Student: A lone histidine sits in a loop at the site these designs address, on an RNA-binding S4 domain-containing protein from Sphingomonadaceae.

The target sequence is: MMGAADNGLRIDKFLWFARLARTRTLARKIAEKGHVRCDGRRIDRAHAMVRIGDVLSVPLPGGVRVLRIESLPERRIAAAGVAQVYSTLEIASDGKR

The starting minibinder, 67 residues long, is: SEELEEDIRMIERLLRSLRREYRRLRRMVERGGASRRTRERYEMYREFLEAYTDLWRELRRELEEEQ

Backbone model:
Amino acid sequence: MMGAADNGLRIDKFLWFARLARTRTLARKIAEKGHVRCDGRRIDRAHAMVRIGDVLSVPLPGGVRVLRIESLPERRIAAAGVAQVYSTLEIASDGKR
Amino acid sequence: SEELEEDIRMIERLLRSLRREYRRLRRMVERGGASRRTRERYEMYREFLEAYTDLWRELRRELEEEQ
Repeated sequence: MMGAADNGLRIDKFLWFARLARTRTLARKIAEKGHVRCDGRRIDRAHAMVRIGDVLSVPLPGGVRVLRIESLPERRIAAAGVAQVYSTLEIASDGKR
Repeated sequence: SEELEEDIRMIERLLRSLRREYRRLRRMVERGGASRRTRERYEMYREFLEAYTDLWRELRRELEEEQ
């Protein structure tokens, strides 16, 4: 897939591939309506593109996670591989840590 | 469907976390003297709460239509 890594990846696919949403349907709804932020700007379309180096703010059950994209997967990755896809810059939760 | 019910449960957990942090941030802002960063976080959490409450309502409607 020549274009995906060079041109970025749709954010709905990124959320699904990186295991930030449990289902593809939820990943798309979050991308469209969940107000995920990319470099401080709100994302409002499932087909918005993200690239390596982008910083996302994503609400998750454990709190809002601020993460940097380290690679663009071509498929949903195994849980053990997630650390290679993004690095966590900050976890904001109600418990302070 | 079971998948839809699972999605709803995930959103409910997410909303609980958002509400807790939002209340903490709101108290900091209401006391005065909150930094710009804290006020920006407060506004961001407010937006998340609105968005995910709306998403929760949408998912609940879909579940009811399946029944």

How do they meet?

Tutor: Every structure and binding effect here is a computed prediction, not a measurement. That histidine is the target's His35. The binder's second helix sets Phe48 and Ala51 against it, and Tyr52 against target Ile30, Gly34 and Pro59. Its first helix covers target Leu26 and Pro61. Each candidate edits the best binder so far, the incumbent.

Student: Would Met10Gln strengthen the binder's predicted grip?

Tutor: No, the modelled grip is far weaker. In the first helix, methionine rests against target Leu26 and Pro61. Glutamine keeps Leu26, leaves Pro61 and hydrogen-bonds to the backbone of target Arg22. Farther off, binder Tyr52 shifts from target Gly34 to His35. These exchanges don't clearly explain so large a drop.

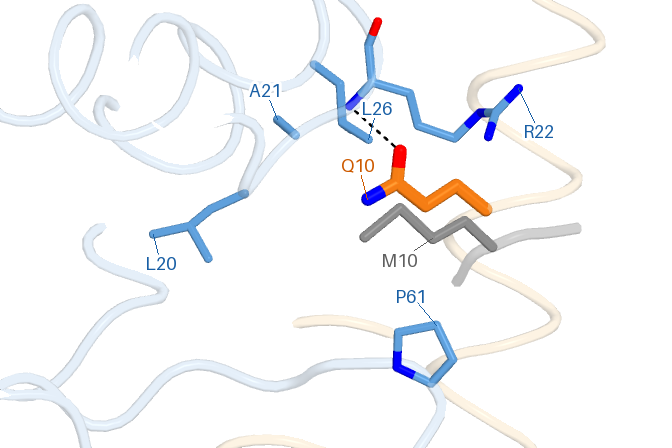
Met10Gln, with the old side chain gray, the new one orange, and target Arg22, Leu26 and Pro61 blue. Only one of the repeated predictions is pictured each time, with dashes for its possible hydrogen bonds; the text goes by what most predictions agree on, which may be fewer bonds.

Student: True or false: Arg41Ile is predicted to bind less tightly than the incumbent.

Tutor: False; it is predicted to bind more tightly, and becomes the incumbent. This second-helix position trades a salt bridge with target Glu90 for packing against target Ala92, while binder Leu18 gains target Pro59. Nonpolar contact may be worth more here than a charge pair competing with water.

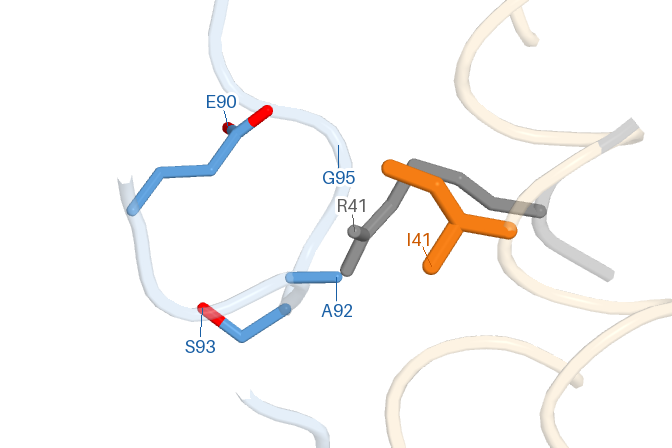
Arg41Ile beside target Glu90 and Ala92.

Student: If Phe48Tyr and Ala51Leu were adopted, would they be worth keeping?

Tutor: No, computed binding declines sharply. Tyrosine hydrogen-bonds to the backbone of target Ser57 but gives up phenylalanine's contacts with Gly34 and Val36. Leucine stays on target His35 and also leaves Gly34. The added bulk may displace the helix from this loop, though neither edit can be blamed alone.

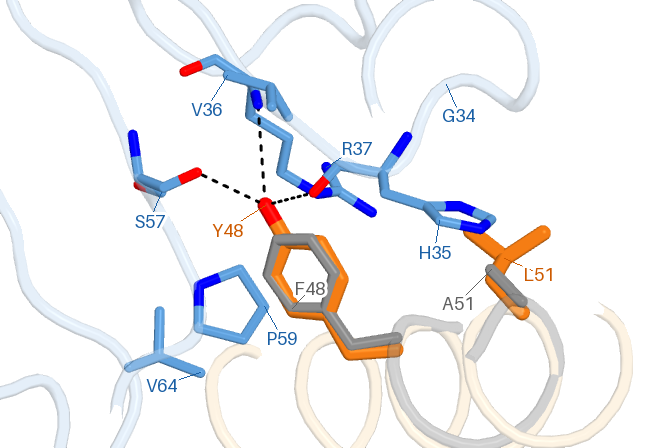
Phe48Tyr and Ala51Leu with target Gly34, His35, Val36 and Ser57.

Student: Does Thr38Ile tend to improve or spoil binding?

Tutor: Neither, by the prediction, so threonine stays. In the second helix it only grazes target Asp94 and Gly95. Isoleucine leans on that aspartate, but a charged partner probably offers a greasy side chain little.

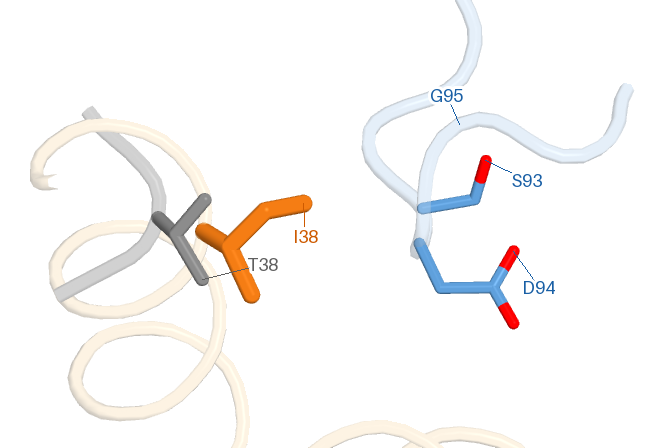
Thr38Ile near target Ser93, Asp94 and Gly95.

Student: Rank Asp7Ile with Phe48Leu against the incumbent: which binds more strongly?

Tutor: The incumbent, by a wide predicted margin. The candidate has no reliable placement on the target. The first-helix aspartate hydrogen-bonds to target Thr23, which isoleucine's side chain cannot do, and phenylalanine spans target Gly34, His35, Val36, Pro59 and Val64, a stretch for leucine. Either loss could matter.

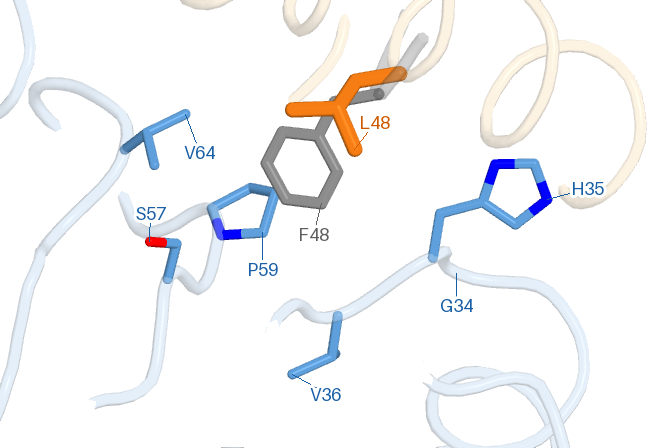
Phe48Leu, overlaid on the earlier design's pose, with target His35, Pro59 and Val64.

Student: Would Met44Trp with Tyr45Leu strengthen the grip?

Tutor: No, it is predicted to weaken greatly, and the new contacts are uncertain. In the incumbent's second helix, methionine lies against target Arg37 and Val64, and tyrosine hydrogen-bonds to the backbones of target Val64 and Ala92. Leucine lacks that hydroxyl, and tryptophan may be too bulky.

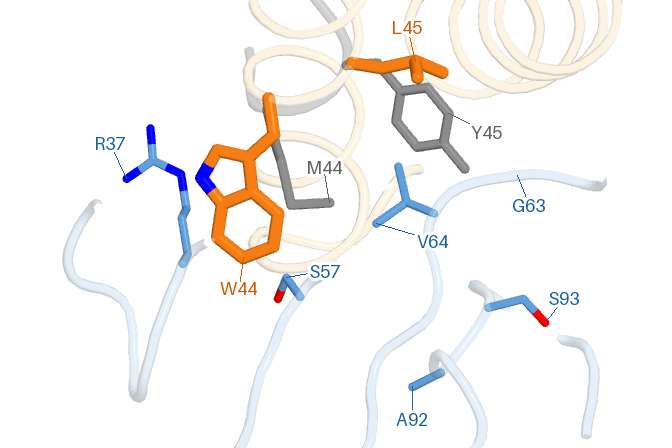
Met44Trp and Tyr45Leu with target Arg37, Val64 and Ala92.

Student: True or false: combining Ile11Leu, Glu21Arg, Ile41Ser and Tyr52Arg loosens binding.

Tutor: True, modelled binding is much looser, with no trustworthy arrangement. The incumbent's Ile11 covers target Leu26, its Ile41 covers target Ala92, and its Glu21 just brushes target Ser93 and Asp94. Arginine at binder position 52 would put a charge on the nonpolar patch under the tyrosine, one plausible cause among several.

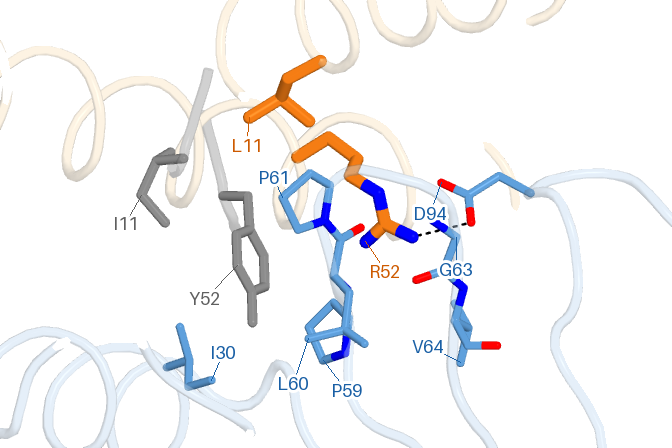
Tyr52Arg and Ile11Leu with target Ile30, Pro59 and Leu60.

Student: Would Ile41Ser with Tyr52Asp be worth keeping?

Tutor: No, expected binding falls steeply. Serine lets go of target Ala92. Aspartate hydrogen-bonds to target His35 but abandons Ile30, Gly34 and Pro59. Both edits replace broad packing surfaces with small polar groups, and the new bond apparently cannot compensate.

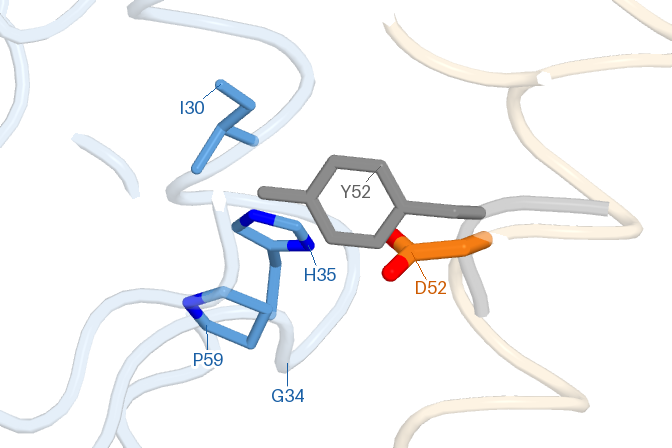
Tyr52Asp with target Ile30, Gly34, His35 and Pro59.

Student: Do Ile11Leu, Ile41Ser, Tyr52Arg and Glu65Ala together improve or spoil binding?

Tutor: They spoil it badly in the prediction, leaving no dependable pose. Binder Glu65, near the end of the second helix, has no lasting target contact, so suspicion falls on the other three, which alter side chains packed against the target.

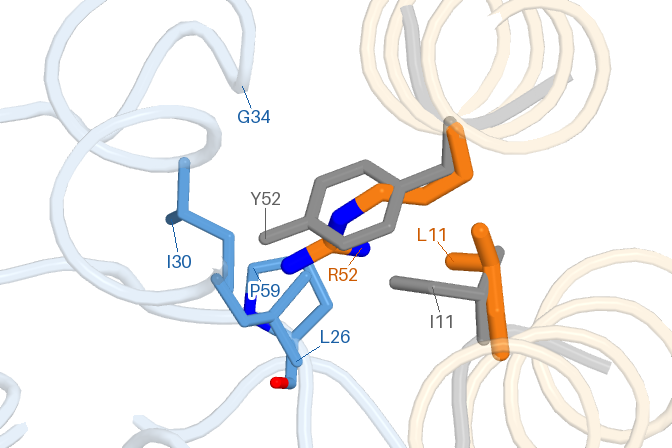
Tyr52Arg and Ile11Leu, overlaid on the earlier design's pose, with target Leu26, Ile30 and Pro59.

Student: Rank Ala51Phe, Tyr52Ile, Leu55Val and Glu58Lys, taken together, against the incumbent.

Tutor: The incumbent is predicted to be far stronger, and where the candidate sits is unclear. Binder Leu55 normally touches target Lys29, and binder Glu58 pairs with target Lys29 and Lys33, so another lysine could be repelled. Phenylalanine might also crowd the histidine loop, while isoleucine removes the neighbouring ring.

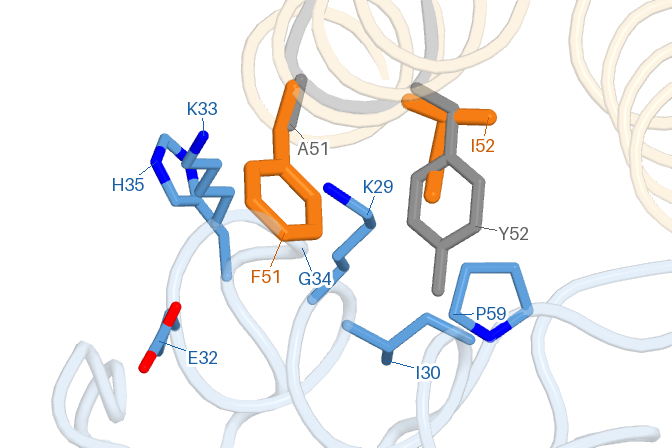
Ala51Phe and Tyr52Ile, overlaid on the earlier design's pose, with target Ile30, Gly34 and His35.

Student: Would Met10Gln with Glu21His strengthen the grip?

Tutor: Yes, predicted binding strengthens, and both first-helix edits join the incumbent. Glutamine keeps methionine's contact with target Leu26 and again bonds to the Arg22 backbone. Histidine settles against target Ser93, which glutamate only skims, and binder Ser17 gains a bond to the backbone of target Pro61. Since Met10Gln alone fares badly in the starting design, either histidine supplies the gain or the background matters: by this point methionine has no target Pro61 contact to lose.

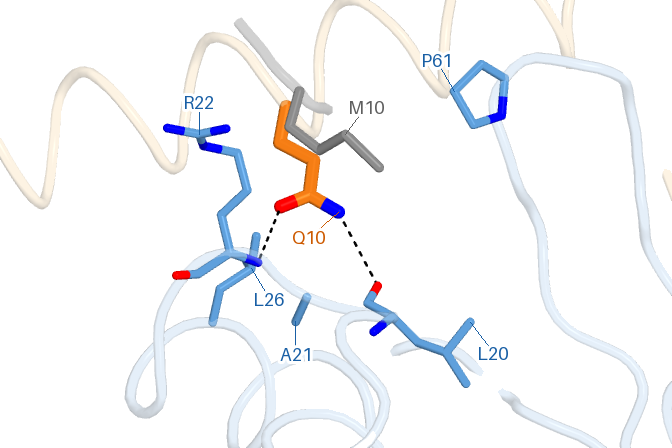
Met10Gln with target Arg22, Leu26 and Pro61.

Student: True or false: Arg24Thr with Tyr52Leu binds less tightly than the incumbent.

Tutor: True, far less tightly as modelled. First-helix position 24 loses only a glancing touch on target Ser93 and Asp94. Leucine retains target Pro59 but misses Ile30 and Gly34, suggesting that being hydrophobic is not enough without the ring's reach.

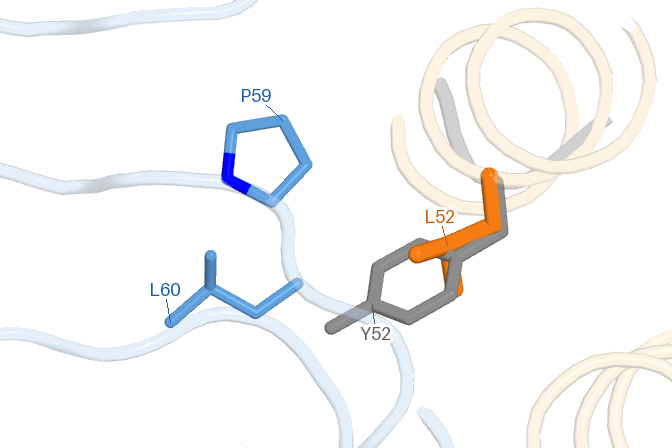
Tyr52Leu, with the old binder overlaid on the new pose, beside target Pro59 and Leu60.

Student: If Tyr52Ser and Glu58Asp were adopted, would they earn their place?

Tutor: No, computed binding drops heavily. The ring's packing gives way to a backbone hydrogen bond with target His35. The shorter acid still pairs with target Lys33 but no longer with Lys29. Both side chains may simply be too short.

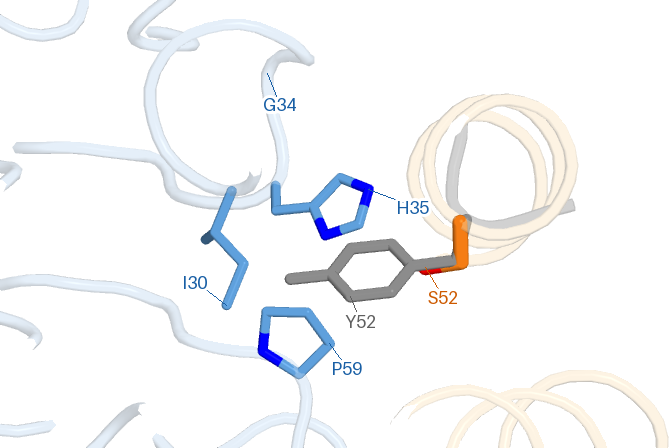
Tyr52Ser with target Ile30, Gly34, His35 and Pro59.

Student: Do Ser17Asp, Met44Leu, Glu47Asp and Tyr52Phe tend to improve or spoil binding?

Tutor: They improve predicted binding, and all four pass into the incumbent. In the first helix, Asp17 bonds to the backbone of target Gly62, replacing serine's bonds to Pro61 and Gly63. In the second, Leu44 keeps target Arg37 but drops Val64, while binder Asp47 preserves the salt bridge to that arginine and adds a hydrogen bond to target His35. Phenylalanine covers the same patch as tyrosine, so the hydroxyl looks dispensable. No single edit can claim the gain.

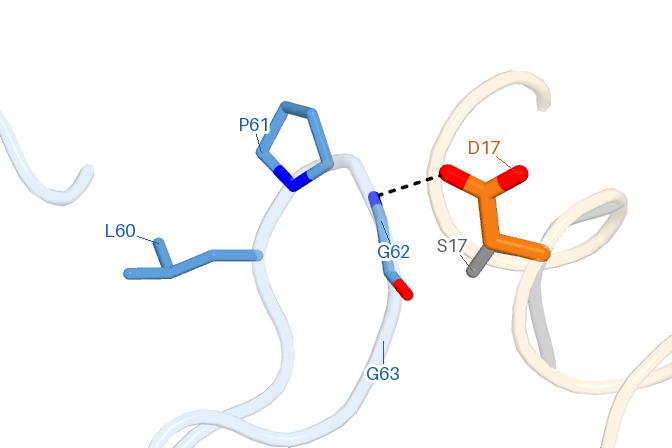
Ser17Asp beside target Pro61, Gly62 and Gly63.

Student: Rank Phe52Ser against the incumbent: which is stronger?

Tutor: The incumbent is expected to bind far more strongly. Serine cannot span target Ile30, Gly34 and Pro59 as the ring does, and no convincing pose emerges. Because this edit comes alone, it directly supports the ring's importance.

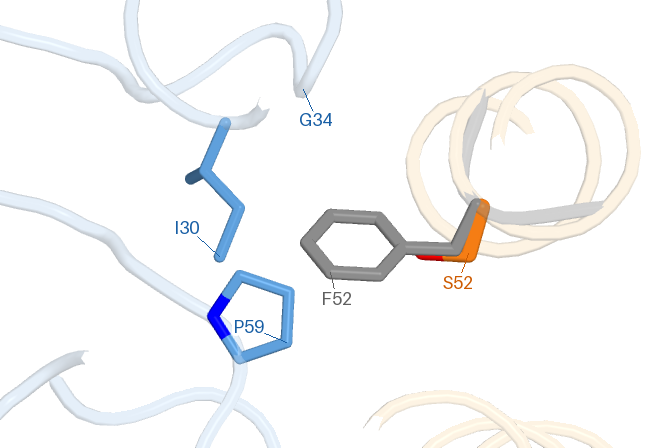
Phe52Ser, overlaid on the earlier design's pose, with target Ile30, Gly34 and Pro59.

Student: Would Gln10Glu, Leu14Val, Asp17Ser and Glu58Pro tighten the grip?

Tutor: No, the predicted grip is much weaker and the placement unresolved. The first three alter residues that meet target Arg22, Leu26 and the stretch from Leu60 to Gly62. Proline removes the acid facing target Lys29 and Lys33 and may also disrupt the second helix. The causes can't be separated.

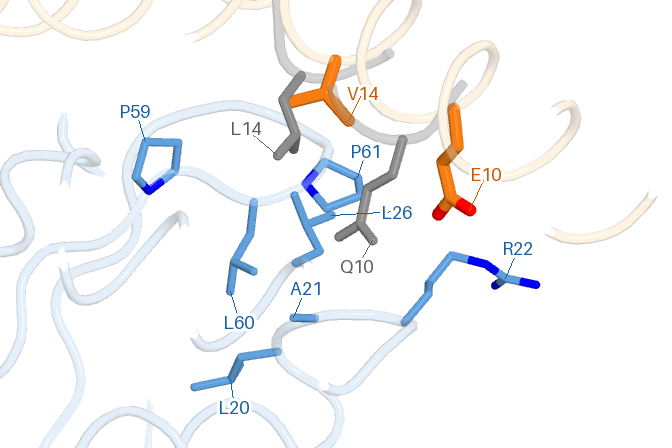
Gln10Glu and Leu14Val, overlaid on the earlier design's pose, with target Arg22, Leu26, Leu60 and Pro61.

Student: True or false: Leu25Phe with Phe52Tyr binds less tightly.

Tutor: True, and the computed loss is large. First-helix position 25 loses its contact with target Asp94. Tyrosine keeps target Pro59 but shifts from Ile30 and Gly34 to bond with the His35 backbone. Earlier incumbents accommodate tyrosine, so the trouble may lie in its changed surroundings or in Leu25Phe.

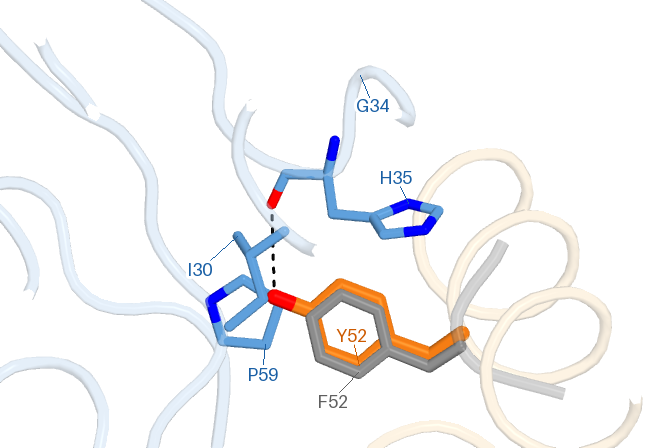
Phe52Tyr with target Ile30, Gly34, His35 and Pro59.

Student: Would Glu6Gly be worth keeping?

Tutor: Not especially; predicted binding barely changes, and the incumbent stays. Glycine forfeits a first-helix salt bridge with target Arg22. Binder Arg13 also ceases to sit near that like charge, and binder Gln10 gains a bond to the backbone of target Leu20, which may offset the loss.

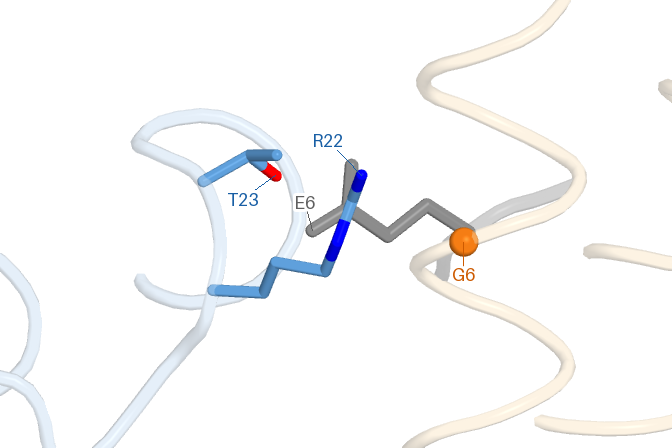
Glu6Gly near target Arg22 and Thr23.

Student: Which design comes out best overall?

Tutor: The one carrying Met10Gln, Ser17Asp, Glu21His, Arg41Ile, Met44Leu, Glu47Asp and Tyr52Phe. It is predicted to bind far better than the start, with a confidently modelled interface.

Its sequence is: SEELEEDIRQIERLLRDLRRHYRRLRRMVERGGASRRTREIYELYRDFLEAFTDLWRELRRELEEEQ

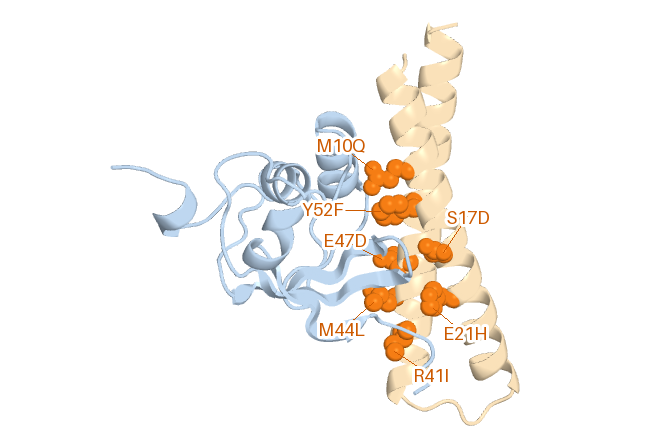
The whole final complex, with the target pale blue, the binder pale orange and side chains that differ from the start as orange spheres.

Student: So what does this target want from a binder?

Tutor: The predictions most clearly favor an aromatic ring at binder position 52, over target Ile30, Gly34 and Pro59, and isoleucine over arginine at 41, against target Ala92. Single edits support both.

Combined edits give less certain support to the binder's Phe48 and small Ala51 at the histidine loop, and its Tyr45 bonding to target backbone. Around that core, the favored design has acids at 47 and 58 facing target Arg37, Lys29 and Lys33, nonpolar side chains at 11 and 14, and hydrogen-bonding ones at 7, 10, 17 and 21, although glutamine at 10 is no gain by itself in the starting design.

The predictions disfavor candidates that put small, charged or aliphatic residues at 52, add bulk at 48 and 51, or place lysine or proline at 58. Above all, they argue against giving up the central ring's packing for a new hydrogen bond.